Reading the interface of a minibinder to a transposase IS200-like protein

The starting design is a 71-residue, three-helix minibinder: MAEEFERDLREMRRTGDYDEEDLDPFSAAVMLAIASISPDSPEGRRQRDRLLDAFLGARRLRRALRREAAA

Its target is a transposase IS200-like domain-containing protein from Bacillaceae: MSWRDDYKNQNYRSRRVLQIVNDHGDEMEIETISIKDHWHVIITICQEKHPFSEYLAEGIDHKSEKAAARKALKKLYQKAYPNQ

The predicted pose of the binder on its target:
């Protein structure tokens, strides 16, 4: 009962997942959710080569998906590609 | 890095999303739960970290299932 009602009451509007191969050759999955007063983005990298490292970062912004994604991607790259 | 970063950011706005039928509701529910938990307390941060780990596990499973279907 409650989780479904909470889902509707949080004014969930949209969900999107993108898959992009970045300039480092790593596959990124970008998941975005639009909630009533903000955008929430989580981006993951699961490397296809040894050591098969995995990275995740999130970004939140009250104004736009692009701003939330920018925050998430910046944090992600700092973890995955330090000193670049 | 700035050029690389900006190019990747632009690509995130392109069409070519996953079809909705190929997505499970679990990761959306996890994202909603994360969004409801304040990161300002140590307990909230621990709860969010556990949910982020679950999200990553769900992504690993989704990728593994796609690879089996393609083979």
């Amino acid at each position: 009962m409650s989780w479904r009602d909470d889902y509707k009451n949080q004014n969930y509007r949209s969900r999107r997942v993108l898959q992009i191969v970045n300039d480092h050759g790593d596959e990124m999955e970008i998941e975005t959710i639009s909630i009533k007063d903000h955008w929430h983005v989580i981006i993951t990298i699961c490397q296809e080569k040894h050591p098969f490292s995995e990275y995740l970062a999130e970004g939140i912004d009250h104004k736009s998906e692009k701003a939330a994604a920018r925050k998430a991607l910046k944090k992600l790259y700092q973890k995955a590609y330090p000193n670049q | 890095m700035a050029e690389e970063f900006e190019r990747d950011l632009r690509e995130m706005r392109r069409t070519g999303d996953y079809d909705e039928e190929d997505l499970d509701p679990f990761s959306a529910a996890v994202m909603l739960a994360i969004a409801s938990i304040s990161p300002d307390s140590p307990e909230g941060r621990r709860q969010r970290d556990r949910l982020l780990d679950a999200f990553l596990g769900a992504r690993r499973l989704r990728r593994a299932l796609r690879r089996e279907a393609a083979a």

All structures and binding outcomes here are computed, not measured. Binder helices 2 and 3 lie across the target's strands, where binder Met31, Leu32 and Phe55 cover a patch that includes target Ile33 and Ile42. Arginines along helix 3 pair with target glutamates, while helix 1 rests against target Arg70, Leu73 and Tyr77. Each variant makes substitutions in the template, meaning the best binder so far.

What would you expect from glycine in place of Ala29 and lysine in place of Arg59?

Prediction: Expect much stronger binding, probably. In helix 3, Lys59 keeps the salt bridges to target Glu29 and Glu31 but gives up arginine's hydrogen bond to target Thr44. In helix 2, Gly29 brushes target Gln10, whereas alanine had no stable partner. The binder also shifts: its Phe5 leaves target Arg70 and Leu73, its Asp8 meets target Trp3, and its Asp24 pairs with target Arg15. This repositioning may explain the gain, though neither substitution can be credited alone. Both enter the template.

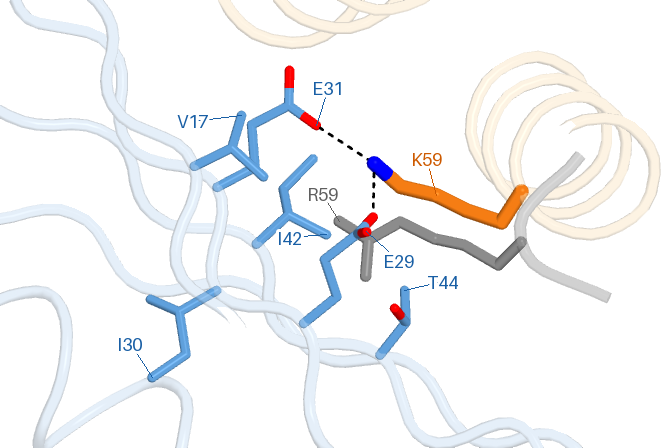
Lysine (orange) in place of binder Arg59 (gray), with target residues in blue, including Glu29, Glu31 and Thr44. In every panel, a dashed line is a polar contact in that particular model; the text goes by what most predictions agree on, which may be fewer bonds.

True or false: with arginine in place of Glu4 and aspartate in place of Met31, the variant binds less well than the template.

Prediction: False; it binds better. Binder Glu4 only grazed target Tyr7, while arginine hydrogen-bonds to it and rests against target Asp6. Binder Asp31 trades much of methionine's packing for a hydrogen bond to target His40. The new polar contacts may outweigh placing a negative charge near target Glu31. Both substitutions are kept.

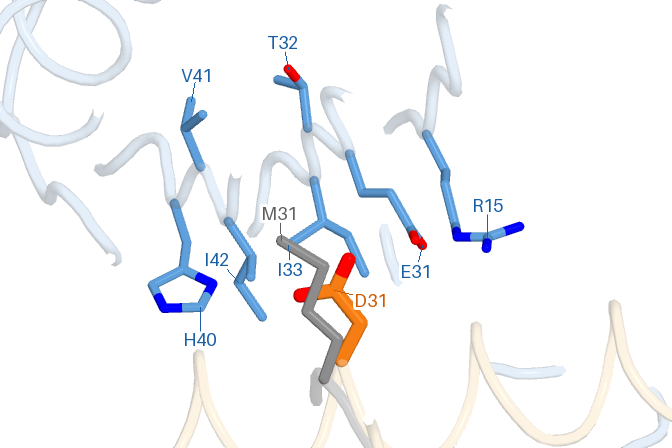
Aspartate in place of binder Met31, with target Glu31, Ile33 and His40.

Would tyrosine in place of Phe26 and phenylalanine in place of Arg62 make the binder better?

Prediction: Probably not; it looks far worse. Either ring at binder position 26 lies against target Tyr7, but Phe62 forfeits a salt bridge to target Glu29. Binder Arg4 also loses its hydrogen bond to target Tyr7, and binder Asp17 and Asp22 lose contacts with target Arg4, suggesting a disturbed fit around that target helix. The template stands.

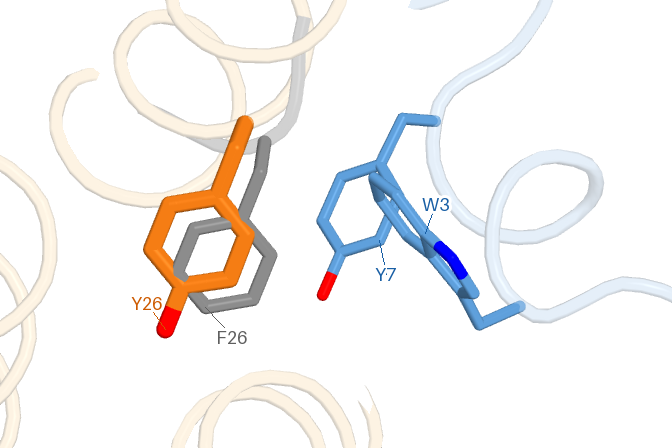
Tyrosine in place of binder Phe26, with target Trp3 and Tyr7.

Gain, loss or no change from asparagine in place of Pro25, histidine in place of Asp31 and isoleucine in place of Leu52?

Prediction: Gain. Binder His31 removes the like-charge pairing with target Glu31, fits against target Glu31, Thr32, Ile33 and Ile42, and hydrogen-bonds to both backbone and side chain of target His40. Binder Asn25 keeps a backbone hydrogen bond to target Gln10 and adds contact with target Tyr7. Binder Ile52 touches target Leu56, as leucine did. Histidine plausibly helps, but is not tested alone. All three are carried forward.

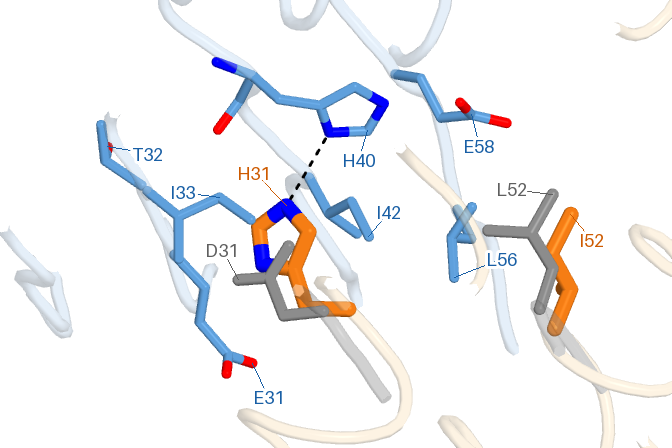
Histidine and isoleucine in place of binder Asp31 and Leu52, with target Ile33, His40 and Leu56.

Would a variant with proline in place of Asn25 and histidine in place of Arg60 bind better or worse than the template?

Prediction: Much worse. Binder Pro25 loses asparagine's contacts with target Tyr7 and Gln10, and binder His60 offers target Glu54 a hydrogen bond instead of a salt bridge. The binder moves, and its Phe5 and Asp8 leave target Tyr7. Earlier templates accommodated proline, so it may not be solely responsible. Neither substitution is kept.

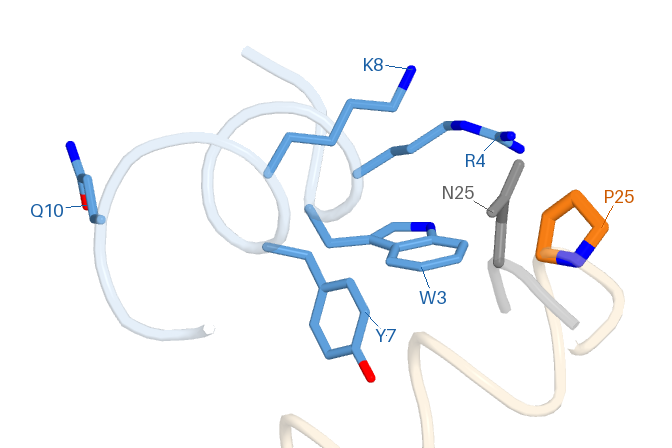
Proline in place of binder Asn25, with target Trp3, Tyr7 and Gln10.

Does phenylalanine in place of Tyr18, with leucine in place of Arg62, raise, lower or preserve binding?

Prediction: Roughly preserves it, and the template stays. Binder loop position 18 only skims the target with either ring. Binder Leu62 drops the salt bridge to target Glu29, which therefore seems dispensable and unlikely by itself to explain the loss with Tyr26 and Phe62.

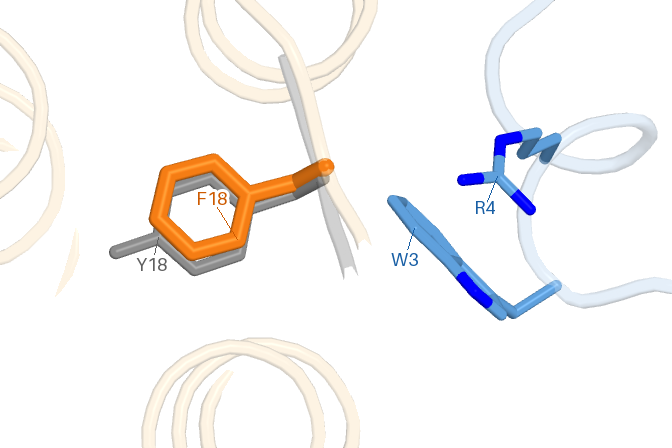
Phenylalanine in place of binder Tyr18, with target Trp3 and Arg4.

What would you expect from isoleucine in place of Phe5 and threonine in place of Arg48?

Prediction: Expect weaker binding, likely. Binder Ile5 still meets target Tyr7, but the short, neutral Thr48 cannot reproduce arginine's salt bridge to target Glu58. The missing charge or the missing aromatic ring could be responsible. Both substitutions are dropped.

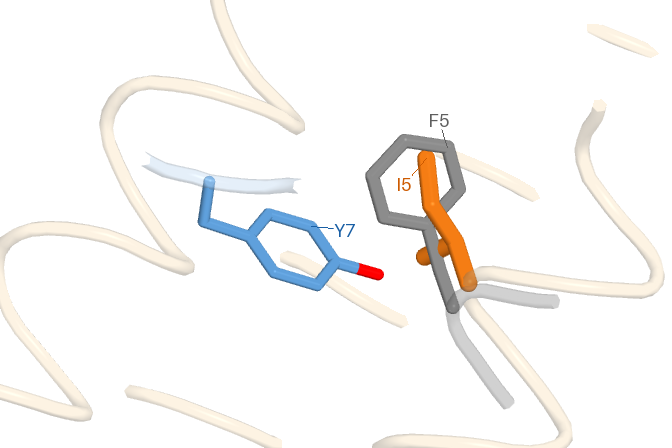
Isoleucine in place of binder Phe5, with target Tyr7.

True or false: with leucine in place of Asp8 and arginine in place of Lys59, the variant binds less well than the template.

Prediction: True, far less well. Binder Leu8 lies against target Trp3 and Tyr7 but cannot make aspartate's hydrogen bond to the tyrosine. Binder Arg59 hydrogen-bonds to target Thr44 but pairs only with target Glu29, whereas lysine also reached Glu31. Both polar losses may matter. The template stands.

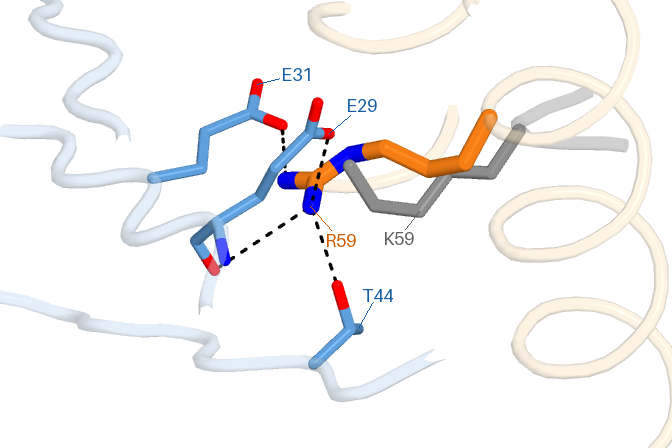
Arginine in place of binder Lys59, with target Glu29, Glu31 and Thr44.

Would alanine in place of Phe55 and tryptophan in place of Leu56 make the binder better?

Prediction: Probably not; it looks worse. Binder Phe55 covered target Glu31, Ile42, Thr44 and Leu56, and alanine holds none of them. Binder Trp56 spreads beyond target Leu56 to Thr44, Glu54 and Tyr55, apparently without making up for the missing ring. The variant is set aside.

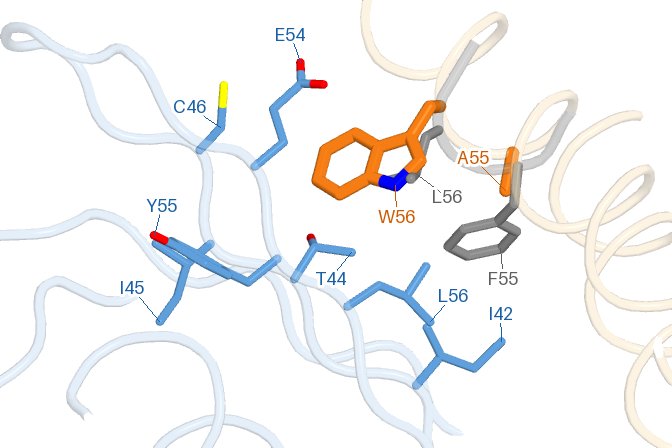
Alanine and tryptophan in place of binder Phe55 and Leu56, with target Ile42, Thr44, Glu54 and Leu56.

Gain, loss or no change from leucine in place of Ile34 and histidine in place of Ile52?

Prediction: Essentially no change. Binder Leu34 leans on target Glu58, which isoleucine hardly reached. Binder His52 hydrogen-bonds to that glutamate and still touches target Leu56. Meanwhile binder His31 loses a hydrogen bond to target His40, so gains and losses may cancel. The template stays.

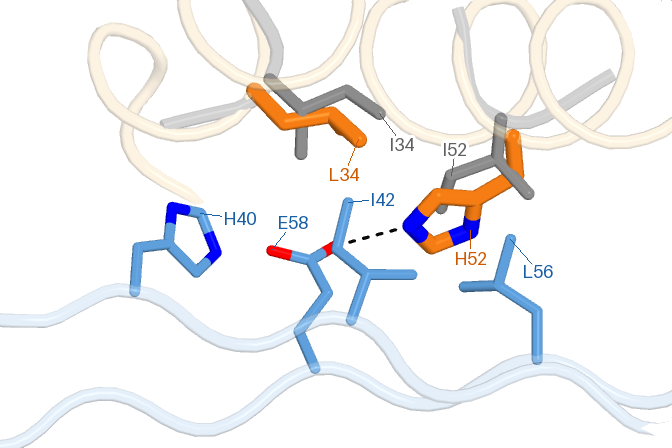
Leucine and histidine in place of binder Ile34 and Ile52, with target His40, Leu56 and Glu58.

Would a variant with methionine in place of Phe55 and arginine in place of Lys59 bind better or worse than the template?

Prediction: Much worse. Binder Met55 retains target Ile42 and Leu56 but loses target Glu31 and Thr44. Binder Arg59 keeps both salt bridges this time, which points toward the lost ring, although arginine may carry its own cost. Neither is kept.

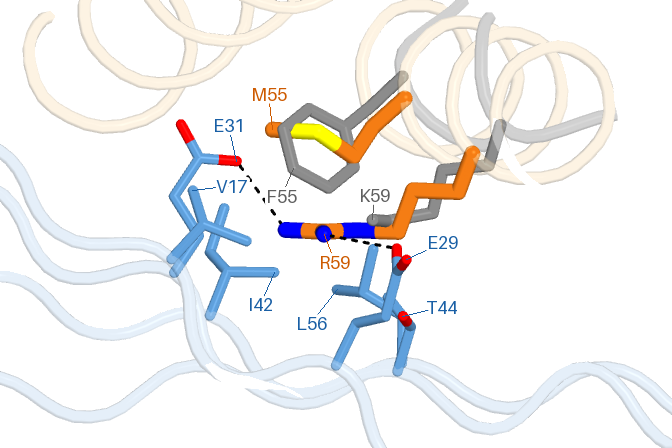
Methionine and arginine in place of binder Phe55 and Lys59, with target Glu29, Glu31, Ile42 and Leu56.

Do serine in place of Ala35, tryptophan in place of Phe55 and tyrosine in place of Arg60 raise, lower or preserve binding?

Prediction: They lower it greatly. Binder Ser35 stays against target His40, and binder Trp55 keeps phenylalanine's partners while hydrogen-bonding to target Glu31. However, binder Lys59 switches its salt bridge from target Glu31 to Glu54, where binder Tyr60 replaces a charge pair with a hydrogen bond. This rearrangement may be the cost. The template stands.

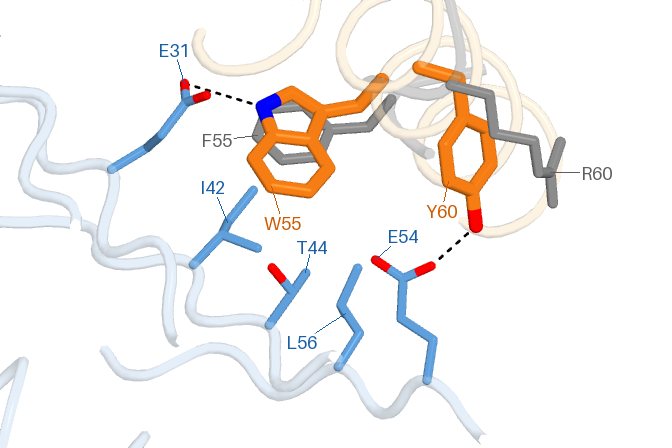
Tryptophan and tyrosine in place of binder Phe55 and Arg60, with target Glu31, Ile42 and Glu54.

What would you expect from glutamine in place of Arg4, tyrosine in place of Arg63 and glutamine in place of Arg67?

Prediction: Expect weaker binding, likely. Binder Gln4 loses the hydrogen bond to target Tyr7. The end of helix 3 gives up contact with target Cys46 and both salt bridges to target Glu48, an acidic site that neutral side chains presumably suit less well. None is carried forward.

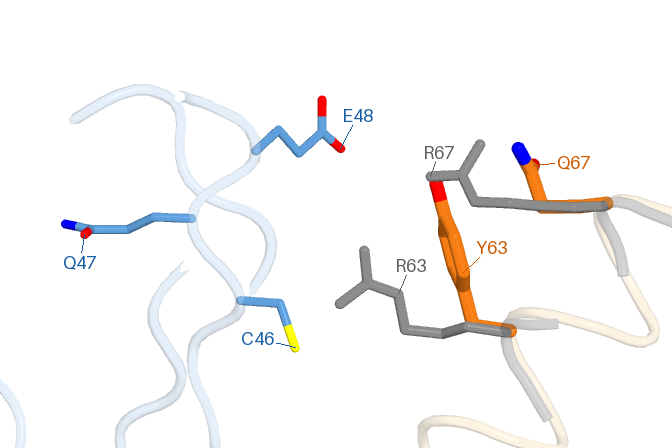
Tyrosine and glutamine in place of binder Arg63 and Arg67, with target Cys46 and Glu48.

True or false: with valine in place of Met12, tyrosine in place of Ala28 and tryptophan in place of Phe55, the variant binds less well than the template.

Prediction: True, far less well. Binder Val12 and Trp55 keep their predecessors' partners. Binder Tyr28 exchanges target Tyr12 for Gln10 and Ile33, while binder Leu32 loses the target loop from Gln10 to Tyr12. The bulky new tyrosine may crowd that leucine away. The template stays.

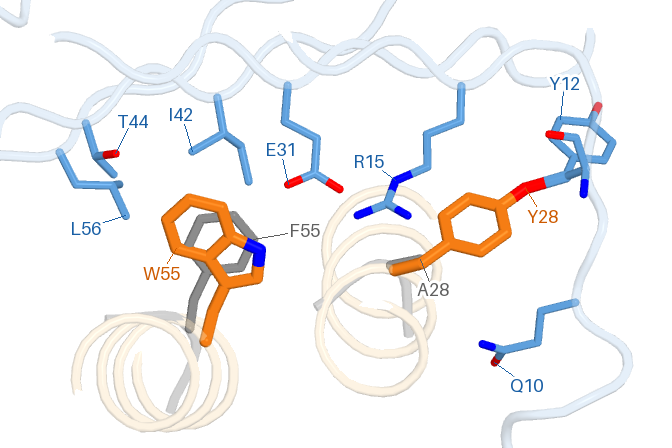
Tyrosine and tryptophan in place of binder Ala28 and Phe55, with target Gln10, Tyr12, Arg15 and Ile42.

Would lysine in place of Met12 and asparagine in place of Arg60 make the binder better?

Prediction: Probably not; it looks worse. Binder Lys12 abandons methionine's nonpolar contact with target Trp3, and binder Asn60 scarcely reaches target Glu54, ending that salt bridge. Binder Asp17 also loses its bonds to target Arg4. Any of these could contribute, and the variant is dropped.

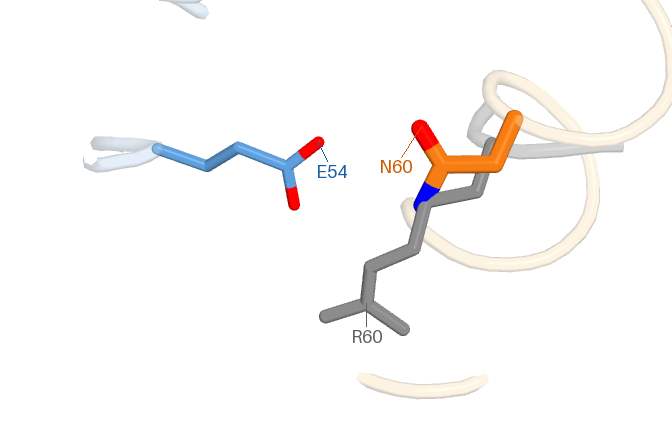
Asparagine in place of binder Arg60, with target Glu54.

Gain, loss or no change from tryptophan in place of Phe5, valine in place of Leu32 and arginine in place of Phe55?

Prediction: A large loss. Binder Trp5 still meets target Tyr7. The shorter binder Val32 retains target Tyr12 but loses Gln10, Asn11, Ile33 and Ile35, and helix 2's backbone hydrogen bonds to target Gln10 disappear. Binder Arg55 leaves target Ile42 and Thr44 and pairs with Glu29 and Glu31, perhaps competing with binder Lys59, which loses the latter. The template stands.

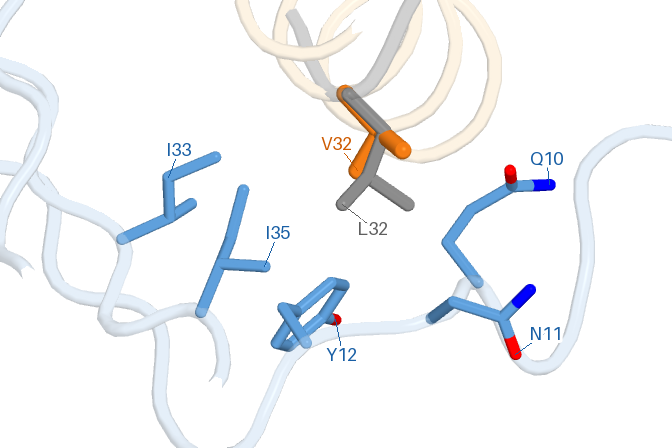
Valine in place of binder Leu32, with target Gln10, Tyr12, Ile33 and Ile35.

Would a variant with phenylalanine in place of Asp22 and tyrosine in place of Arg66 bind better or worse than the template?

Prediction: Worse. Binder Phe22 adds contact with target Tyr7 but surrenders a salt bridge to target Arg4, while binder Tyr66 loses only a glancing touch on target Gln19. Because binder Asp19 now pairs with that arginine, the contacts do not clearly explain the result. Neither substitution is kept.

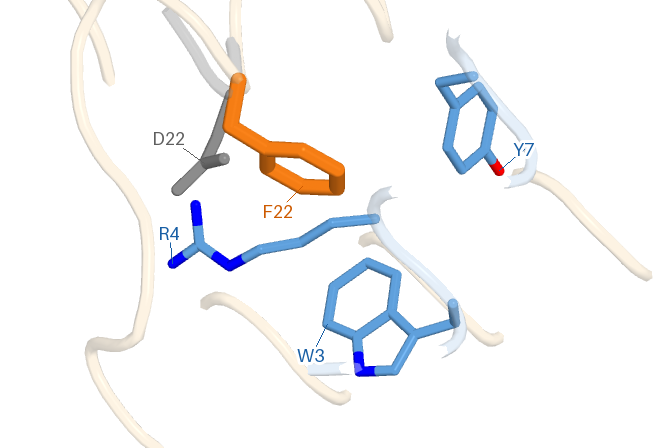
Phenylalanine in place of binder Asp22, with target Trp3, Arg4 and Tyr7.

The best design overall, predicted to bind far better than the start, carries the substituted residues Arg4, Asn25, Gly29, His31, Ile52 and Lys59: MAERFERDLREMRRTGDYDEEDLDNFSAGVHLAIASISPDSPEGRRQRDRLIDAFLGAKRLRRALRREAAA

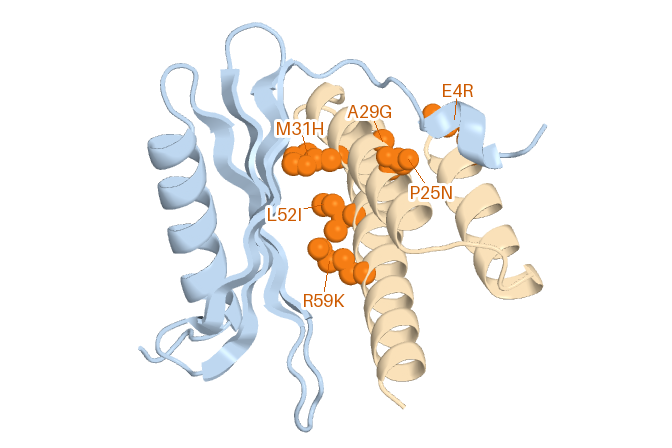
The final complex, with the target pale blue, the binder pale orange and side chains that differ from the start as orange spheres.

Because substitutions come in groups, individual preferences remain inferences. At the center of the interface, the predictions favor close-fitting binder side chains: Phe55 over target Ile42 and Thr44, Leu32 between target Tyr12 and Ile33, and His31 combining packing with hydrogen bonds to target His40. Small residues at binder positions 28 and 29 appear to suit the loop around target Gln10.

Around that center, the predictions favor positive charge along helix 3, with binder Lys59 facing target Glu29 and Glu31, and arginines at 48, 60, 63 and 67 facing other target glutamates. They also favor hydrogen-bonding side chains at binder positions 4 and 8 for target Tyr7, and a nonpolar one at 12 for target Trp3. Binder positions 18, 34, 52 and 62 seem to tolerate some change. The predictions argue against replacing binder Phe55, shortening Leu32, enlarging Ala28, restoring arginine at 59, or removing the positive charges at 48, 60, 63 and 67.